Interface replacements in a minibinder against a resolvase domain

The target was the N-terminal domain of a resolvase from Bacillaceae.

Target sequence: MHKAVIYCQLEPDQLVEKEVEHIQAFIEKVDADIMGVFIDSHDSNDELMNMANQDLSVVSFLYLNKPLADEFDYKLLQELARQEQFEILYFDEAMDD

Starting minibinder sequence: NNLTIEEYKDYLLELFAPLGPDALPAAWALVKKFRDTGMSEAEFRRQAEALLEKQKRIYAAAQ

This is the structural model for those sequences.
Amino acid sequence: MHKAVIYCQLEPDQLVEKEVEHIQAFIEKVDADIMGVFIDSHDSNDELMNMANQDLSVVSFLYLNKPLADEFDYKLLQELARQEQFEILYFDEAMDD
Amino acid sequence: NNLTIEEYKDYLLELFAPLGPDALPAAWALVKKFRDTGMSEAEFRRQAEALLEKQKRIYAAAQ
């Protein structure tokens, strides 16, 4: 079974409990072993850094709730994904695939 | 130096990327520190150069 990690950043008015409900529903649908869930408030990226420091060489998928707001952060994440060989995907049900 | 800070960040990504997957989180942490702490651009550039030399030595030792 493929291994995956989830990263979410909350919107300014979003309750963490509601995002946890969305993540739980996603986990029940996905055919992957979720190794970790990292959630940041709207004004922090501390958990993004914690995620980046995990052993990502064993991870196949990184699921995001939305694109990273900072363009440089996303460029760096894409290069990390290329080097560690994981794919960046989105789990928000409002996104078209 | 003629690079804007945003151009310099992109340049750093190019320099750190070939030094292996551990180098990118280290560079990312420094960029976060610059963003979060009010570090001056001059100090950021100095710390980035020092970090780059450190990561080059780590990479060379692992060959």

Every structure and effect on binding described here was predicted by computer rather than measured.

The first mutant, Pro21Trp + Arg35Lys, took the starting binder as its parent sequence. Both positions lay in helix 2, where Pro21 touched target Glu84 and Arg35 formed salt bridges with target Asp70 and Asp73. The mutant's affinity was estimated to be far lower than the parent's. No reliable bound arrangement emerged, so neither replacement could be singled out, although tryptophan may have been too bulky for proline's place.

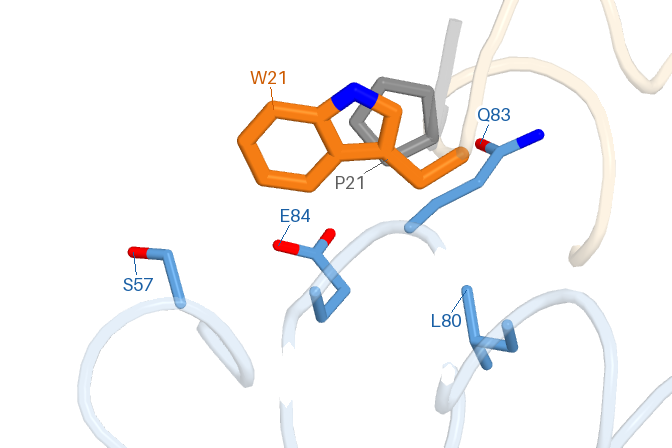
Pro21Trp laid onto the parent's pose near target Leu80, Gln83 and Glu84, with the old side chain gray, the new one orange and target residues blue. Dashes in these pictures mark polar contacts in a single prediction; the description keeps to bonds found in a majority of the models.

Lys9Ile + Leu13Ile changed helix 1, where Lys9 rested on target Phe72 and Leu13 on target Lys75, Leu76 and Glu79. With these replacements, binding was predicted to be much poorer. Ile9 kept its contact, but Ile13 lost Lys75, and helix 2 lost contacts with target Phe72, Asp73 and Glu84. Isoleucine branches close to the backbone, which may have changed how the helices sat.

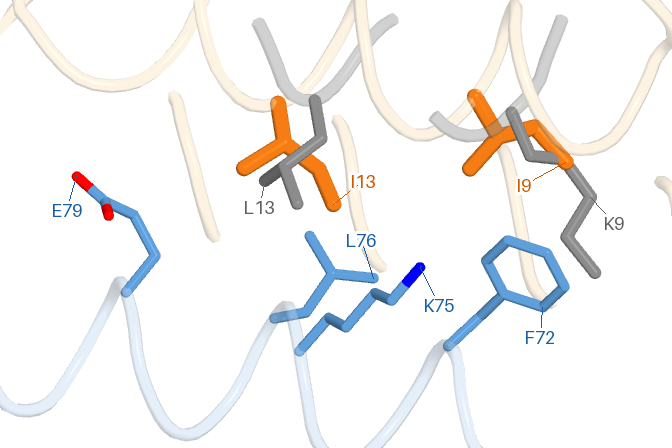
Lys9Ile + Leu13Ile beside target Phe72, Lys75, Leu76 and Glu79.

Trp28Phe + Lys32Arg altered the middle of helix 2. Trp28 nestled among target Leu48, Met49, Ala52, Asp73, Leu76 and Leu77 and hydrogen-bonded to Asp73. Lys32 hydrogen-bonded to target Asn45, paired with Asp46 and touched Met49. There was reason to expect much weaker binding from this mutant. Phe28, smaller and without a ring NH, lost Ala52, Leu77 and the hydrogen bond, while Arg32 merely leaned on Asn45. Either set of losses could have been responsible.

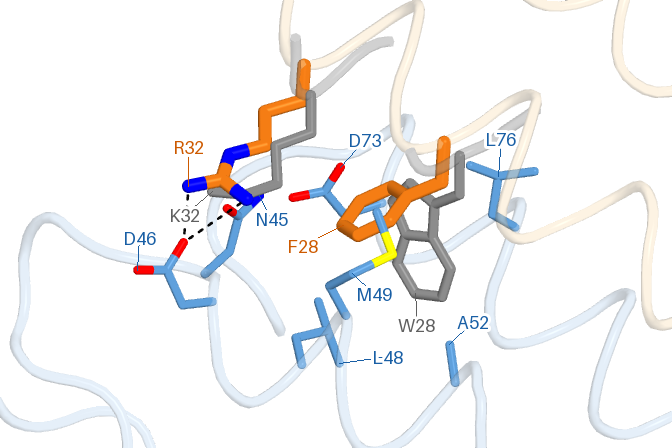
Trp28Phe + Lys32Arg with target Asn45, Asp46, Met49, Asp73 and Leu76.

Ala17Arg + Pro21His involved both helices. Ala17 touched target Glu79 and made a backbone hydrogen bond to Gln83, and Pro21 met target Glu84. As modelled, this sequence bound far more loosely. It could not be placed with confidence, leaving no contacts to explain why. Both mutants lacking Pro21 had fared badly, hinting that its rigid ring mattered, though neither isolated it.

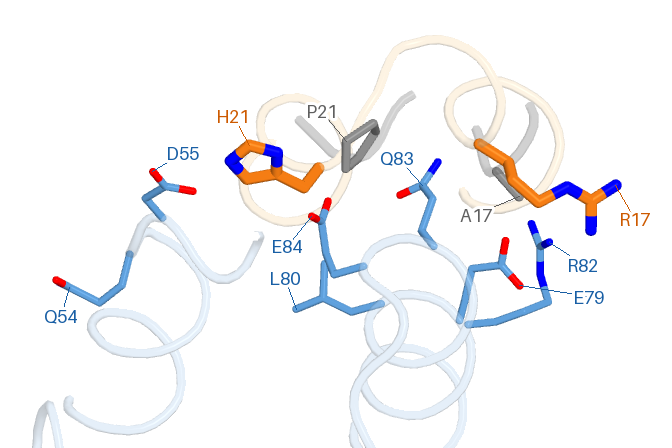
Ala17Arg + Pro21His near target Glu79, Arg82, Gln83 and Glu84.

Leu13Trp + Asp36Thr enlarged the leucine lying against target Lys75, Leu76 and Glu79, and removed a helix 2 negative charge near target Asp46. Its predicted affinity came out far behind the parent's. The binding geometry was uncertain, but crowding by tryptophan may have outweighed any relief of charge repulsion.

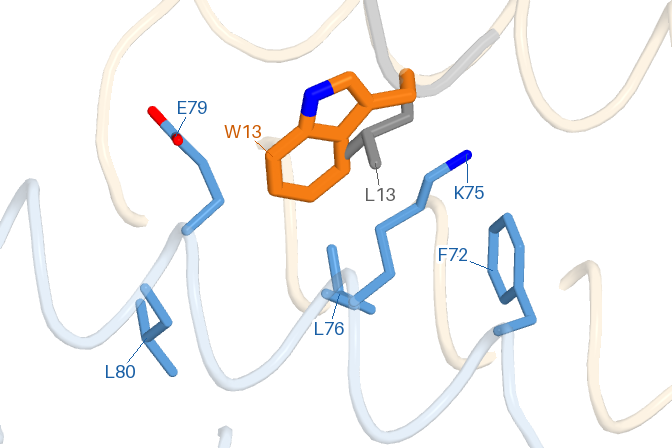
Leu13Trp among target Phe72, Lys75, Leu76, Glu79 and Leu80.

Leu13Pro changed that same leucine alone. The computed strength of binding shrank sharply. Pro13 reached only target Lys75, and binder Ala17 no longer rested on target Glu79. Proline offers less hydrophobic surface and lacks the backbone NH needed within a helix, so it probably harmed both packing and helix shape.

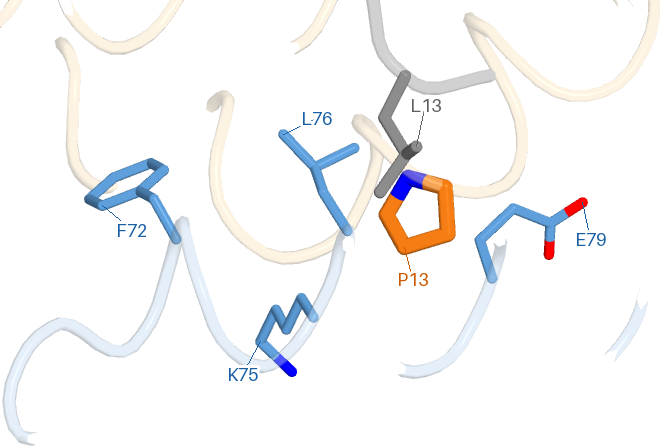
Leu13Pro facing target Phe72, Lys75, Leu76 and Glu79.

Lys9Asp + Trp28Met reversed the charge beside target Phe72 and exchanged the large ring bonded to target Asp73 for a flexible chain. Affinity was estimated to be far below the parent's, and no dependable complex was obtained. Methionine cannot supply tryptophan's broad face or hydrogen bond, and aspartate may have been unwelcome near the target's acidic residues.

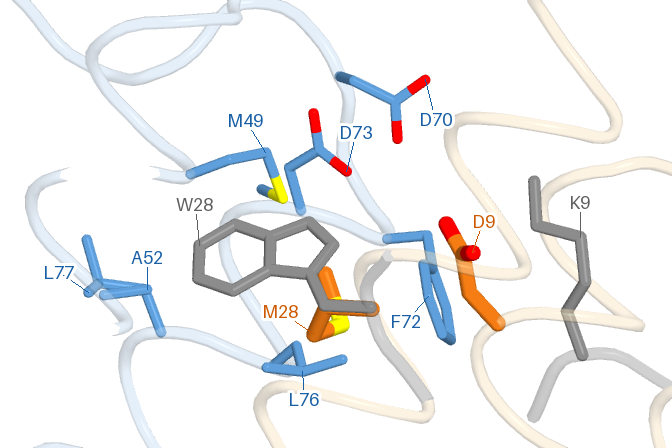
Lys9Asp + Trp28Met laid onto the parent's pose, with target Met49, Asp70, Phe72, Asp73 and Leu76.

Lys9Arg + Gly20Glu changed the lysine on target Phe72 and a loop glycine that grazed target Gln83. With both in place, binding was expected to be much poorer. The model found no convincing placement. Glycine permits turns that other residues resist, so the loop may have been strained, though Arg9 could also have contributed.

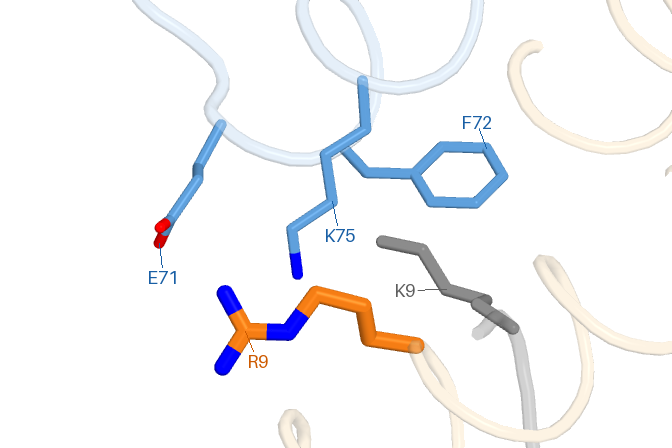
Lys9Arg laid onto the parent's pose near target Glu71, Phe72 and Lys75.

Ala27Leu + Arg35Lys lay in helix 2. Ala27 had no consistent target contact, whereas Arg35 bridged target Asp70 and Asp73. The prediction gave reason to expect stronger binding, and this mutant became the parent sequence. Leu27 brushed target Leu76, binder Leu13 gained target Phe72, and Lys35 paired only with Asp70 in this model. Leucine may have filled out the hydrophobic face, but neither replacement was tested alone.

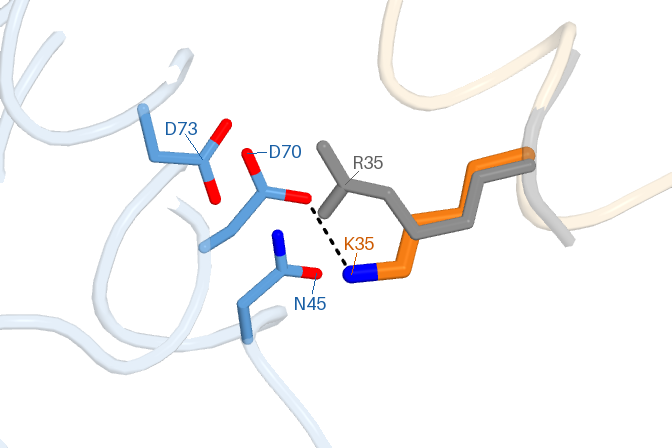
Arg35Lys with target Asn45, Asp70 and Asp73.

Leu24Lys + Pro25Ala came earlier in helix 2. Leu24 lay against target Leu76, Glu79 and Leu80, while Pro25 only skimmed target Met49, Ala52 and Asn53. This sequence was predicted to bind far more loosely than its parent and had no well-defined bound position. A plausible cause was the cost of placing a charge against two target leucines.

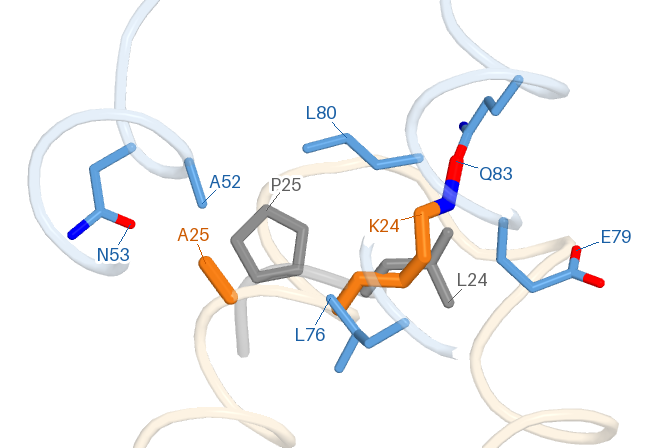
Leu24Lys + Pro25Ala near target Ala52, Asn53, Leu76, Glu79 and Leu80.

Pro25Arg replaced only that lightly engaged proline. Its predicted affinity came out ahead, and it was carried forward as the parent sequence. Arg25 hydrogen-bonded to the backbone of target Ala52 and Gln54 and formed a salt bridge with Glu84. Binder Leu27 also settled onto target Leu76, which binder Leu13 released. Arginine's length and positive charge probably let it use polar partners unavailable to proline.

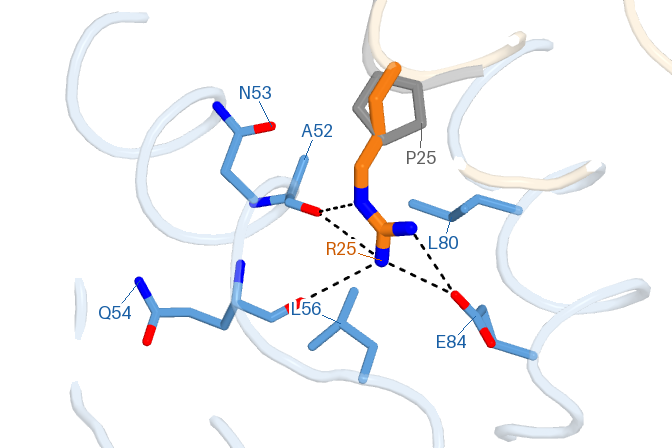
Pro25Arg with target Ala52, Asn53, Gln54 and Glu84.

Ala17Ser + Lys35Arg changed the alanine beside target Glu79 and Gln83 and the lysine that, in this parent, bridged both target Asp70 and Asp73. The computed strength of binding persisted at about the same level, and the parent was kept. Ser17 added hydrogen bonds to Glu79 and Gln83, Arg35 held both salt bridges, and binder Leu27 lost its packing against target Leu76. The new bonds may simply have replaced bonds to water.

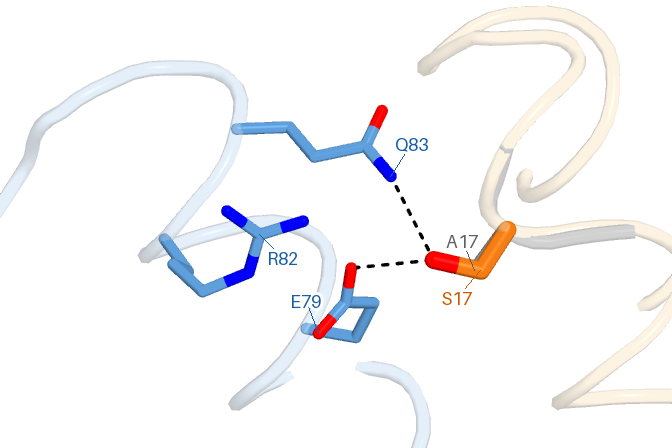
Ala17Ser beside target Glu79, Arg82 and Gln83.

Leu24Ile reshaped a side chain now touching target Glu79, Leu80 and Gln83. Affinity was estimated to be close to the parent's, and the replacement was not adopted. Ile24 lost Gln83 but kept the other two, suggesting that a similar hydrophobic group sufficed.

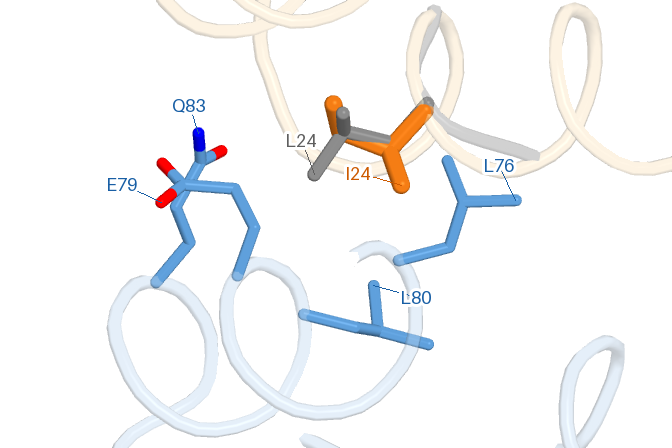
Leu24Ile against target Leu76, Glu79, Leu80 and Gln83.

Gly20Arg + Arg25Phe changed the loop glycine near target Gln83 and the arginine linked to target Ala52, Gln54 and Glu84. With this pair, binding was predicted to be poorer. Arg20 hardly engaged the target, and Phe25 lay on target Met49, Ala52 and Asn53. That packing apparently did not make up for the lost hydrogen bonds and salt bridge, although losing glycine may also have mattered.

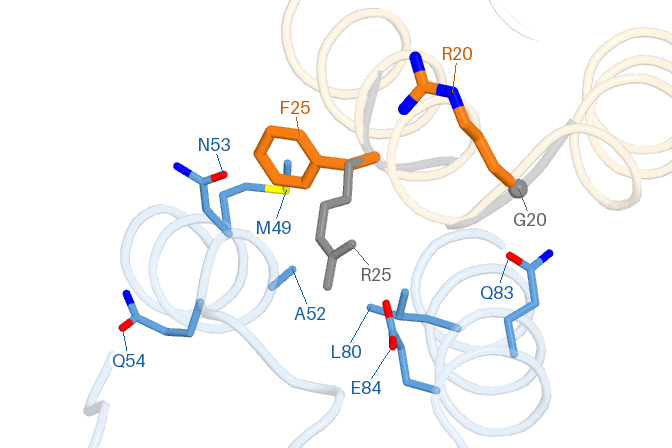
Gly20Arg + Arg25Phe with target Met49, Ala52, Asn53, Gln54, Gln83 and Glu84.

Glu14Ile + Arg57Lys altered positions in helices 1 and 3 that had no lasting contact with the target. Binding was expected to be neither appreciably stronger nor weaker, and the parent stayed. The new residues made no regular contact either, which probably explained the tolerance.

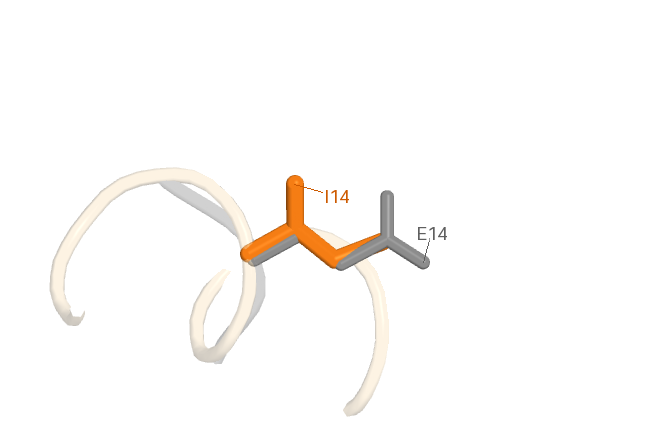
Glu14Ile, with no target residue near enough to be drawn.

Ala17Lys + Leu24Met put longer side chains at two positions touching target Glu79 and Gln83, with Leu24 also on target Leu80. In the prediction, this sequence bound with essentially unchanged tightness, and it was not taken forward. Lys17 preserved alanine's contacts without adding a salt bridge. Met24 traded Leu80 and Gln83 for target Leu76, perhaps an even exchange.

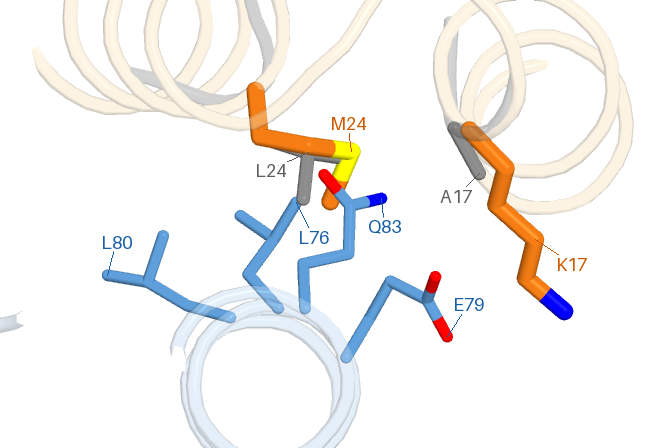
Ala17Lys + Leu24Met near target Leu76, Glu79, Leu80 and Gln83.

Lys9Tyr + Leu24His put rings in place of the lysine on target Phe72 and the leucine on target Glu79, Leu80 and Gln83. Its computed affinity came out behind the parent's. Tyr9 kept Phe72, and His24 touched target Leu76, Glu79 and Leu80 and hydrogen-bonded to the Leu76 backbone, but binder Ala17 lost Glu79. A polar ring may have suited the leucine patch less well, though the contacts did not settle the cause.

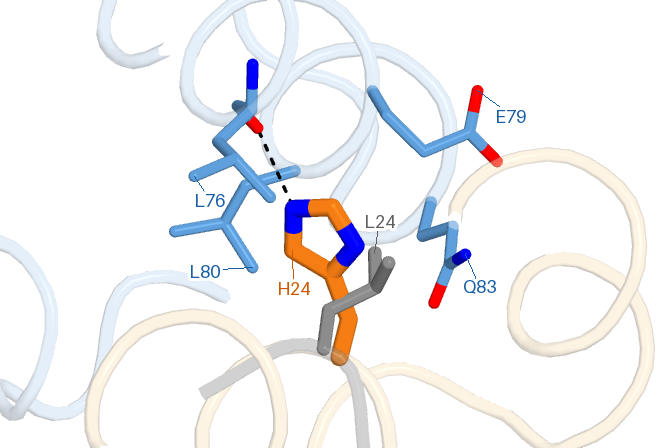
Leu24His among target Leu76, Glu79, Leu80 and Gln83.

The best design overall carried Pro25Arg + Ala27Leu + Arg35Lys. Its interface was modelled with confidence, and it was predicted to bind far better than the starting binder.

Final sequence: NNLTIEEYKDYLLELFAPLGPDALRALWALVKKFKDTGMSEAEFRRQAEALLEKQKRIYAAAQ

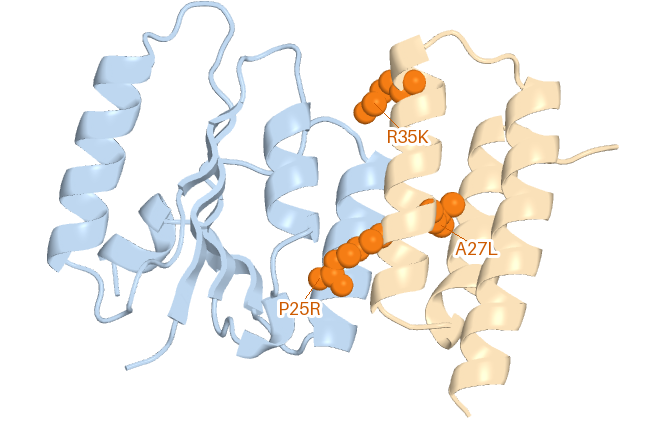
The final complex, with the target pale blue, the binder pale orange and side chains that differ from the start as orange spheres.

For this target, the predictions favored a hydrophobic binder face laid over target Phe72, Leu76 and Leu80. On the binder, that meant tryptophan at 28, with its hydrogen bond to target Asp73, leucine at 13, and a nonpolar residue at 24, where isoleucine and, in a double mutant, methionine were tolerated. Binder Leu27 and Val31 extended this face, although Leu27 was only introduced together with Lys35.

Around that face, the predictions favored positive binder residues that reached the target's acids: Arg25 for Glu84, Lys32 for Asp46, and lysine or arginine at 35 for Asp70 and Asp73. Arg25, which also bonded to the target backbone, was the only replacement predicted to help when made alone. The predictions argued against proline at binder position 13. Less certainly, because the replacements came in pairs, they also argued against isoleucine or tryptophan at 13, a smaller residue at 28, a polar or charged one at 24, and replacing Lys9, Gly20 or Pro21.